Researcher: The surface this minibinder covers on a bacterial mRNA interferase runs from a group of strands, across a long loop, to a helix near the target's C-terminus.

The target sequence is: MLSHPPRQWHVYVVDLAPRVGTKPGKQRPCIAVQPSEFAEAGHPSTVILPLTSRVIPTDAFPLRVRIPAGVGGLKRESDALVDQILAWDNSLFREELGWLPEAVQDALRRAMIDFLDLGE

The 70-residue starting binder is: HRTYREKVQRLNELEFLHLFGEGEDEDDGALTEEDEAELYRLAEELAAEYRARRFVRRNFGEEVEDAIFN

Modelled complex:
Amino acid sequence: MLSHPPRQWHVYVVDLAPRVGTKPGKQRPCIAVQPSEFAEAGHPSTVILPLTSRVIPTDAFPLRVRIPAGVGGLKRESDALVDQILAWDNSLFREELGWLPEAVQDALRRAMIDFLDLGE
Amino acid sequence: HRTYREKVQRLNELEFLHLFGEGEDEDDGALTEEDEAELYRLAEELAAEYRARRFVRRNFGEEVEDAIFN
Repeated sequence: MLSHPPRQWHVYVVDLAPRVGTKPGKQRPCIAVQPSEFAEAGHPSTVILPLTSRVIPTDAFPLRVRIPAGVGGLKRESDALVDQILAWDNSLFREELGWLPEAVQDALRRAMIDFLDLGE
Repeated sequence: HRTYREKVQRLNELEFLHLFGEGEDEDDGALTEEDEAELYRLAEELAAEYRARRFVRRNFGEEVEDAIFN
């Protein structure tokens, strides 16, 4: 359980398939992309991008953004799955791994703007 | 042969299984080797096609996009 609400541009271990009975759970690093103020004010969920270490060697913009190993507390080079953006309950955020530098934040903004058709 | 829409639906199916399927960590074996290879091919193909369609739609409109890609 986190000691604080999820914070924007931080990487978290998130329980995406909570254990039910004997069914195993599945935890995965995810990037919080929702402004921190919402969770701080009691909003129960946070918008995230899941991460995978099964990276694609070619340019997959805007569906994926590459995150280098060691960035955000990630042990392995990873892709952020922009097309798999989702809202998830704050109680299922298990651990904060680290903060993403501004260059990575900017890359994520550009990909989300393009994928969601928010630009002009 | 698969249409663009069918490829998108298949990619989403594979990504869902990868993200939420049974396993103990992010890299577990929820996907078979064949499905994993398919996931990689689809993601690459769809990213390229998505970029082309968006370029045409934004610069020339939906009717031109439809004529070129459908």

Modeller: The structures and binding effects are all model predictions, and experiments might show otherwise. Each variant is compared with the template, the best design up to that point.

Researcher: What does H18A do in the binder's first helix?

Modeller: It is predicted to be harmless, and the template stays. Alanine gives up histidine's hydrogen bond to target T52 and its contact with target R54. The backbone hydrogen bonds to target K26 and R28 survive, which may explain the tolerance.

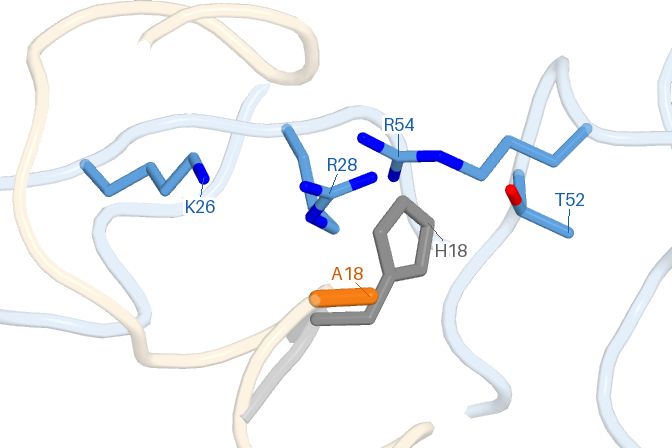
H18A beside target K26, R28, T52 and R54, with the old side chain gray, the new one orange and target residues blue. These views use one predicted model apiece and draw its polar contacts as dashes; the text counts only contacts that most of the models share.

Researcher: And H18D?

Modeller: Predicted binding is about the same. Aspartate keeps the bond to target T52 and forms salt bridges with target R28 and R54. Its backbone bond to target K26 goes, as do some contacts of binder E26 and D27, perhaps offsetting the gain.

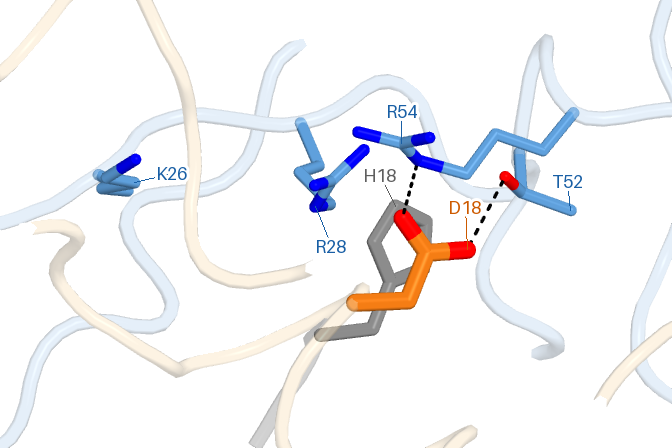
H18D with target K26, R28, T52 and R54.

Researcher: What about D28A, in the binder's loop?

Modeller: The calculation is indifferent to it. The aspartate only grazes target K26 and R54, so there seems little to lose. New backbone bonds from binder A28 and G21 to target K26 bring no clear advantage.

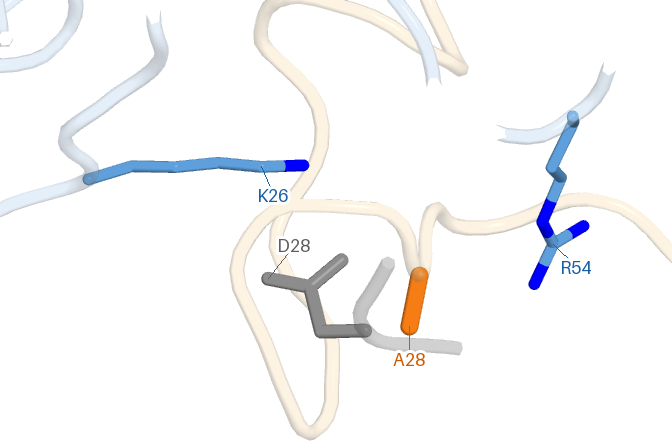
D28A with target K26 and R54.

Researcher: How does L19H fare in the first helix?

Modeller: Predicted binding is weaker. Leucine nestles against target R28, P50, L81 and Q84, a partly hydrophobic patch that probably suits a polar ring less well. The variant cannot be placed reliably, so its contacts are unknown.

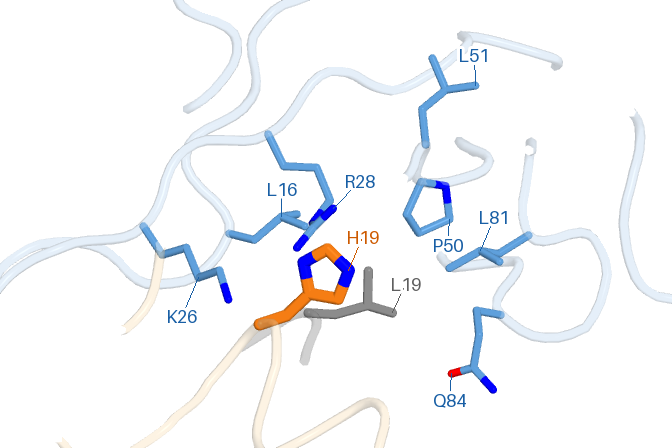
L19H laid onto the template's pose, near target R28, P50, L81 and Q84.

Researcher: Suppose D25L in the loop comes with R51L in the second helix?

Modeller: That pair is disfavored by the calculation. Binder D25 only brushes target K26 and Q27, while R51 lies against target F61 and hydrogen-bonds to its backbone. The new pose is uncertain, and neither mutation can be blamed alone.

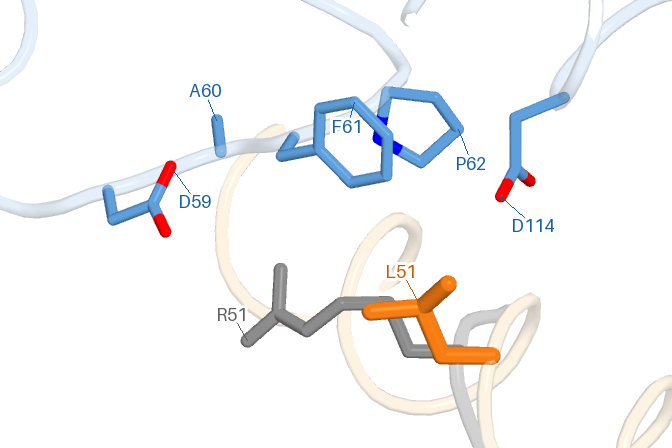
R51L with target D59, A60, F61, P62 and D114.

Researcher: What about A47L, in the second helix?

Modeller: It gives a poorer predicted binder. Alanine's methyl group fits against target A60 and L63. Leucine may be too bulky for that close approach, though there is no trustworthy pose to confirm it.

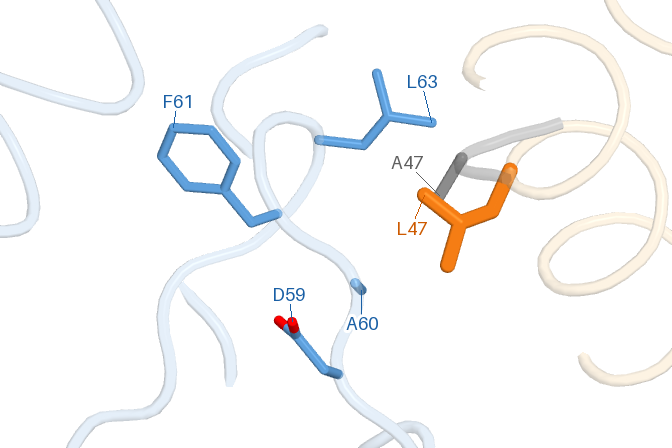
A47L with target D59, A60, F61 and L63.

Researcher: And Y50N with R58G, farther along that helix?

Modeller: Together they are predicted to be harmful. Binder Y50 rests on target P62 and F115 and hydrogen-bonds to the backbone of target D114 and F115, whereas R58 hardly reaches target D114 and D117. Losing the ring could matter, as could glycine's tendency to loosen helices, but the variant has no dependable pose.

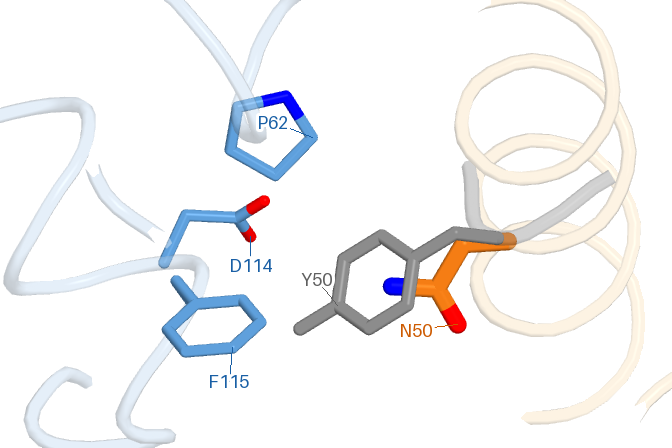
Y50N laid onto the template's pose, near target P62, D114 and F115.

Researcher: What does Y40F do, earlier in the same helix?

Modeller: Predicted binding is stronger, and this variant becomes the template. Tyrosine leans on target R54, while phenylalanine also meets target V55 and I56. Without the hydroxyl, the ring probably settles better against those nonpolar side chains. Binder D27 and D28 also gain salt bridges to target R28 and R54, respectively.

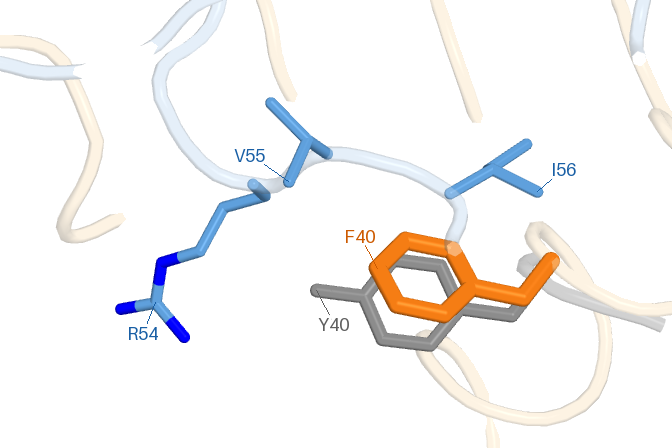
Y40F with target R54, V55 and I56.

Researcher: How about G21Q and D25E, both in the loop?

Modeller: The calculation disfavors them. Both original residues skim target K26, and neither replacement holds a lasting contact. Binder E26 loses its backbone bond to target R28, and salt bridges to target R76 and R54 disappear, suggesting that the loop has shifted.

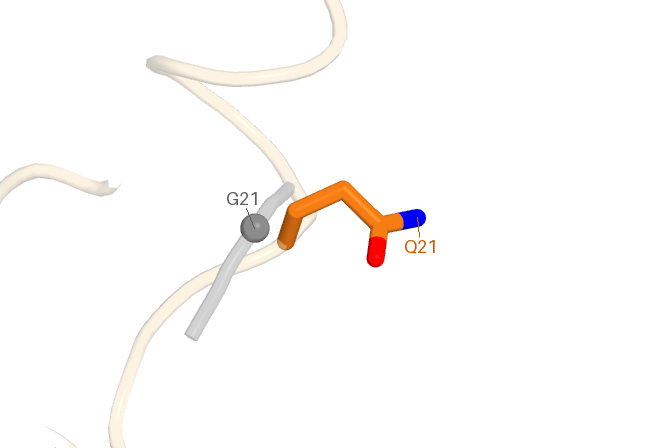
G21Q, with no target residue close enough to draw.

Researcher: What happens to A47L with F40 in place?

Modeller: Predicted binding is far weaker. Again the alanine against target A60 and L63 is replaced, and again no reliable pose emerges. A loss on both templates supports the idea that space is tight here.

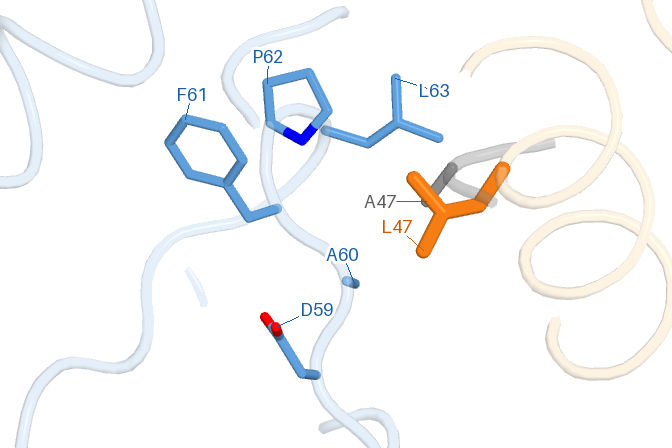
A47L with target D59, A60, F61, P62 and L63.

Researcher: And F16Q in the first helix with R51V in the second?

Modeller: The pair is favored by the calculation, and both join the template. Binder F16 has no stable contact, but glutamine hydrogen-bonds to target Q84. Valine gives up arginine's bond to the backbone of target F61 and only grazes F61 and P62. That bond appears dispensable here, though neither mutation can take the credit alone.

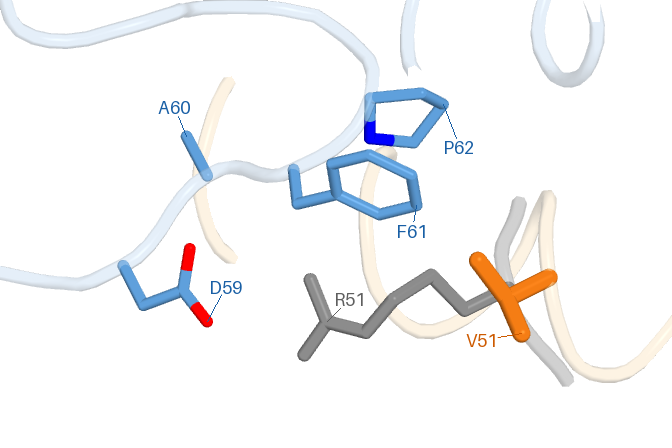
R51V with target D59, A60, F61 and P62.

Researcher: What about L46V, in the second helix?

Modeller: It makes a far better predicted binder and is carried forward. Leucine scarcely meets target L63, whereas valine sits against it, and binder R58 gains hydrogen bonds to the backbone of target D117 and E120. The shorter side chain may let the helix seat more closely.

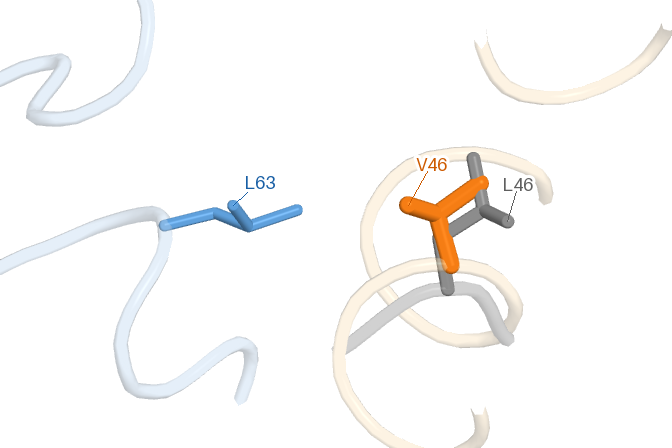
L46V with target L63.

Researcher: How does L19F in the first helix fare with D28N in the loop?

Modeller: They are predicted to be very harmful. Phenylalanine keeps target R28, P50 and L81, adds L51 and T52, and loses Q84, while binder N28 rests on target R54. Those contacts alone don't explain the drop. Binder H18 and D27 lose bonds to target K26 and T52, respectively, so the larger ring may displace its neighbors, but its effect is not isolated.

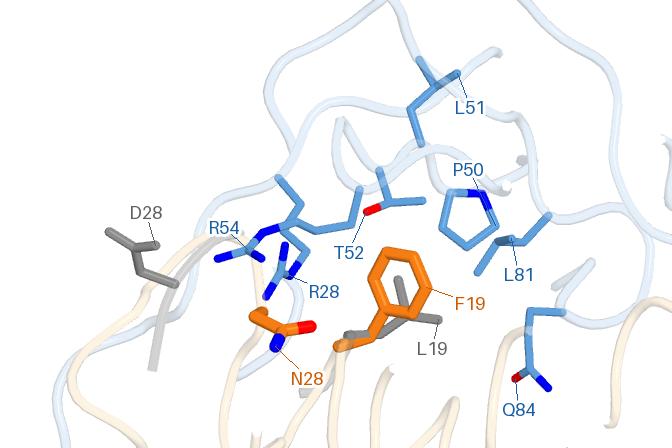
L19F and D28N with target R28, P50, L51, T52, R54, L81 and Q84.

Researcher: What does R54L do in the binder's second helix?

Modeller: Predicted binding hardly changes, so the template stays. Leucine still lies against target D114 and D117 but loses arginine's salt bridge and hydrogen bond to D114. Binder R58 trades its bonds to the target backbone for a salt bridge with D114, possibly compensating.

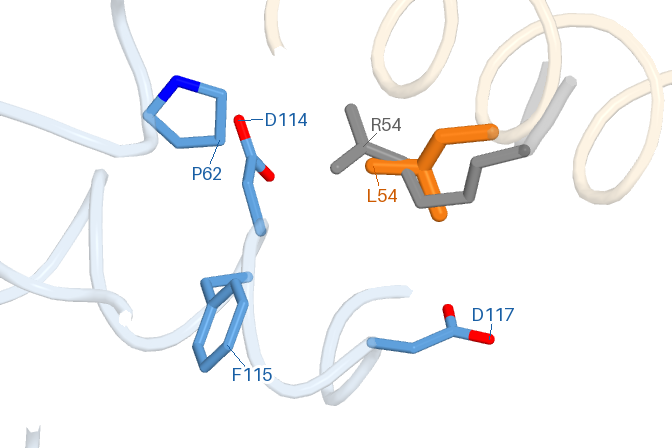
Binder R54L with target P62, D114, F115 and D117.

Researcher: And if D27A in the loop accompanies R54L?

Modeller: That too is predicted to be harmless, with no gain to keep. Binder D27 forms salt bridges with target R28 and R76 and hydrogen bonds with target T52, S53 and R54, while alanine just brushes that R54. Binder L54 behaves as before. The contacts don't explain why losing this network costs so little.

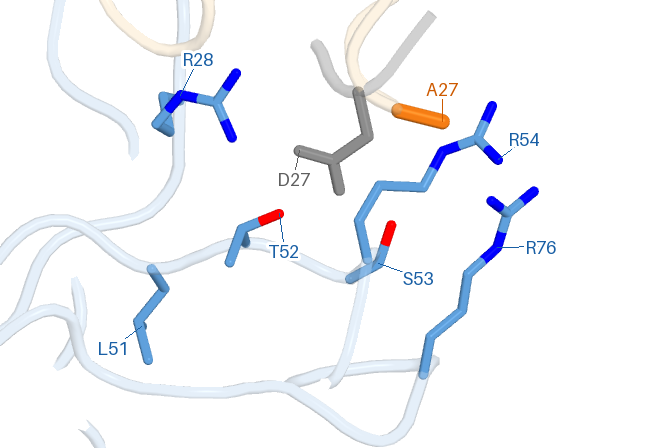
D27A with target R28, T52, S53, R54 and R76.

Researcher: What about F40M, in the second helix?

Modeller: It is a poorer predicted binder. Phenylalanine spans target R54, V55, I56 and P57, but methionine holds only I56. A broad, flat ring seems to cover this loop better than a flexible chain.

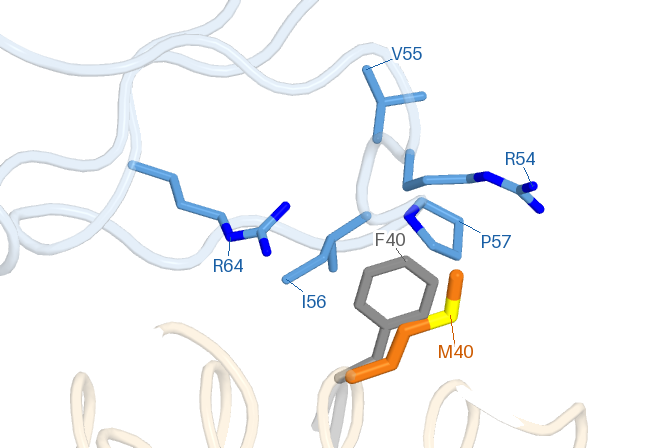
F40M with target R54, V55, I56, P57 and R64.

Researcher: And E36D, a turn earlier?

Modeller: Predicted binding weakens. Either acid forms a salt bridge with target R54, but in the variant binder D27 loses its links to target R28 and T52. The shorter side chain may force a small rearrangement, although the tolerance of D27A leaves the cause unclear.

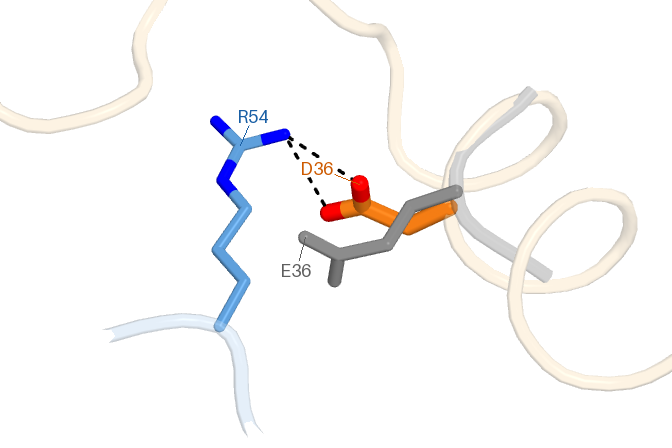
E36D with target R54.

Researcher: How do E22D and D28G fare in the loop?

Modeller: They are neutral in the calculation and are not kept. Binder E22 has only a glancing contact with target K23, as D28 does with target K26 and R54. Neither replacement engages the target, and apparently little depends on those contacts.

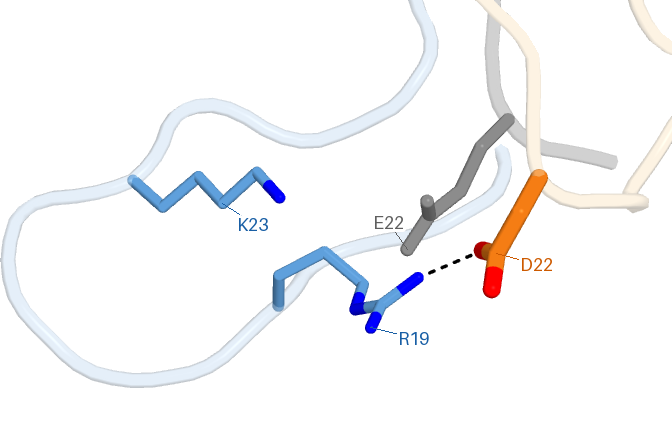
E22D with target R19 and K23.

Researcher: What about E15H in the first helix with D27L in the loop?

Modeller: The calculation strongly disfavors the pair. Histidine removes a negative charge near target D83 and touches target L81 and Q84, but loses glutamate's hydrogen bond to Q84. Leucine abandons the polar network of binder D27, and neighboring E26 lets go of target R28. Since alanine is tolerated at 27, losing the acid is unlikely to be the whole cause. Leucine's bulk, the histidine or both may contribute.

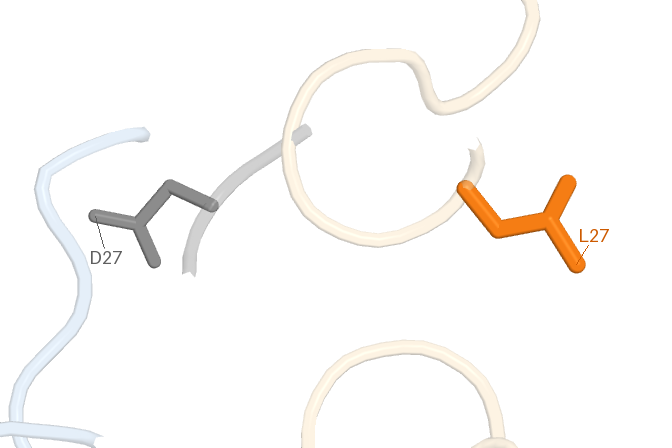
D27L with the template laid onto the new pose, and no target residue close enough to draw.

Researcher: Which design comes out best overall?

Modeller: The one carrying F16Q, Y40F, L46V and R51V. It is a far better predicted binder than the start, and its interface is modelled with confidence.

Its sequence is: HRTYREKVQRLNELEQLHLFGEGEDEDDGALTEEDEAELFRLAEEVAAEYVARRFVRRNFGEEVEDAIFN

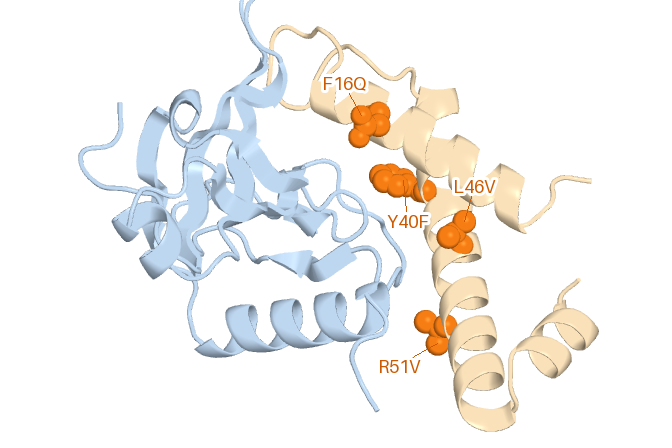
The whole final complex, with the target pale blue, the binder pale orange and side chains that differ from the start as orange spheres.

Researcher: So what does this target want from a binder?

Modeller: The predictions favor nonpolar side chains of closely matched size: phenylalanine at binder 40 over target R54 to P57, valine at 46 and alanine at 47 against target L63, and leucine at 19 by target P50 and L81. Binder Y50 covers target P62 and F115, though it is never changed alone.

Around these, the favored design places binder E15 and Q16 at target Q84, E36 at target R54, and arginines 54 and 58 by target D114 and D117. Binder positions 18, 27 and 54 accept some substitutions despite their contacts.

The predictions argue against leucine at 47, histidine at 19, methionine at 40 and a shorter acid at 36. On the less certain evidence of paired mutations, they also discourage L19F, losing Y50, and changes that pull binder E26 away from target R28 as G21Q with D25E and E15H with D27L do, although that loss is tolerated in the D27A variant.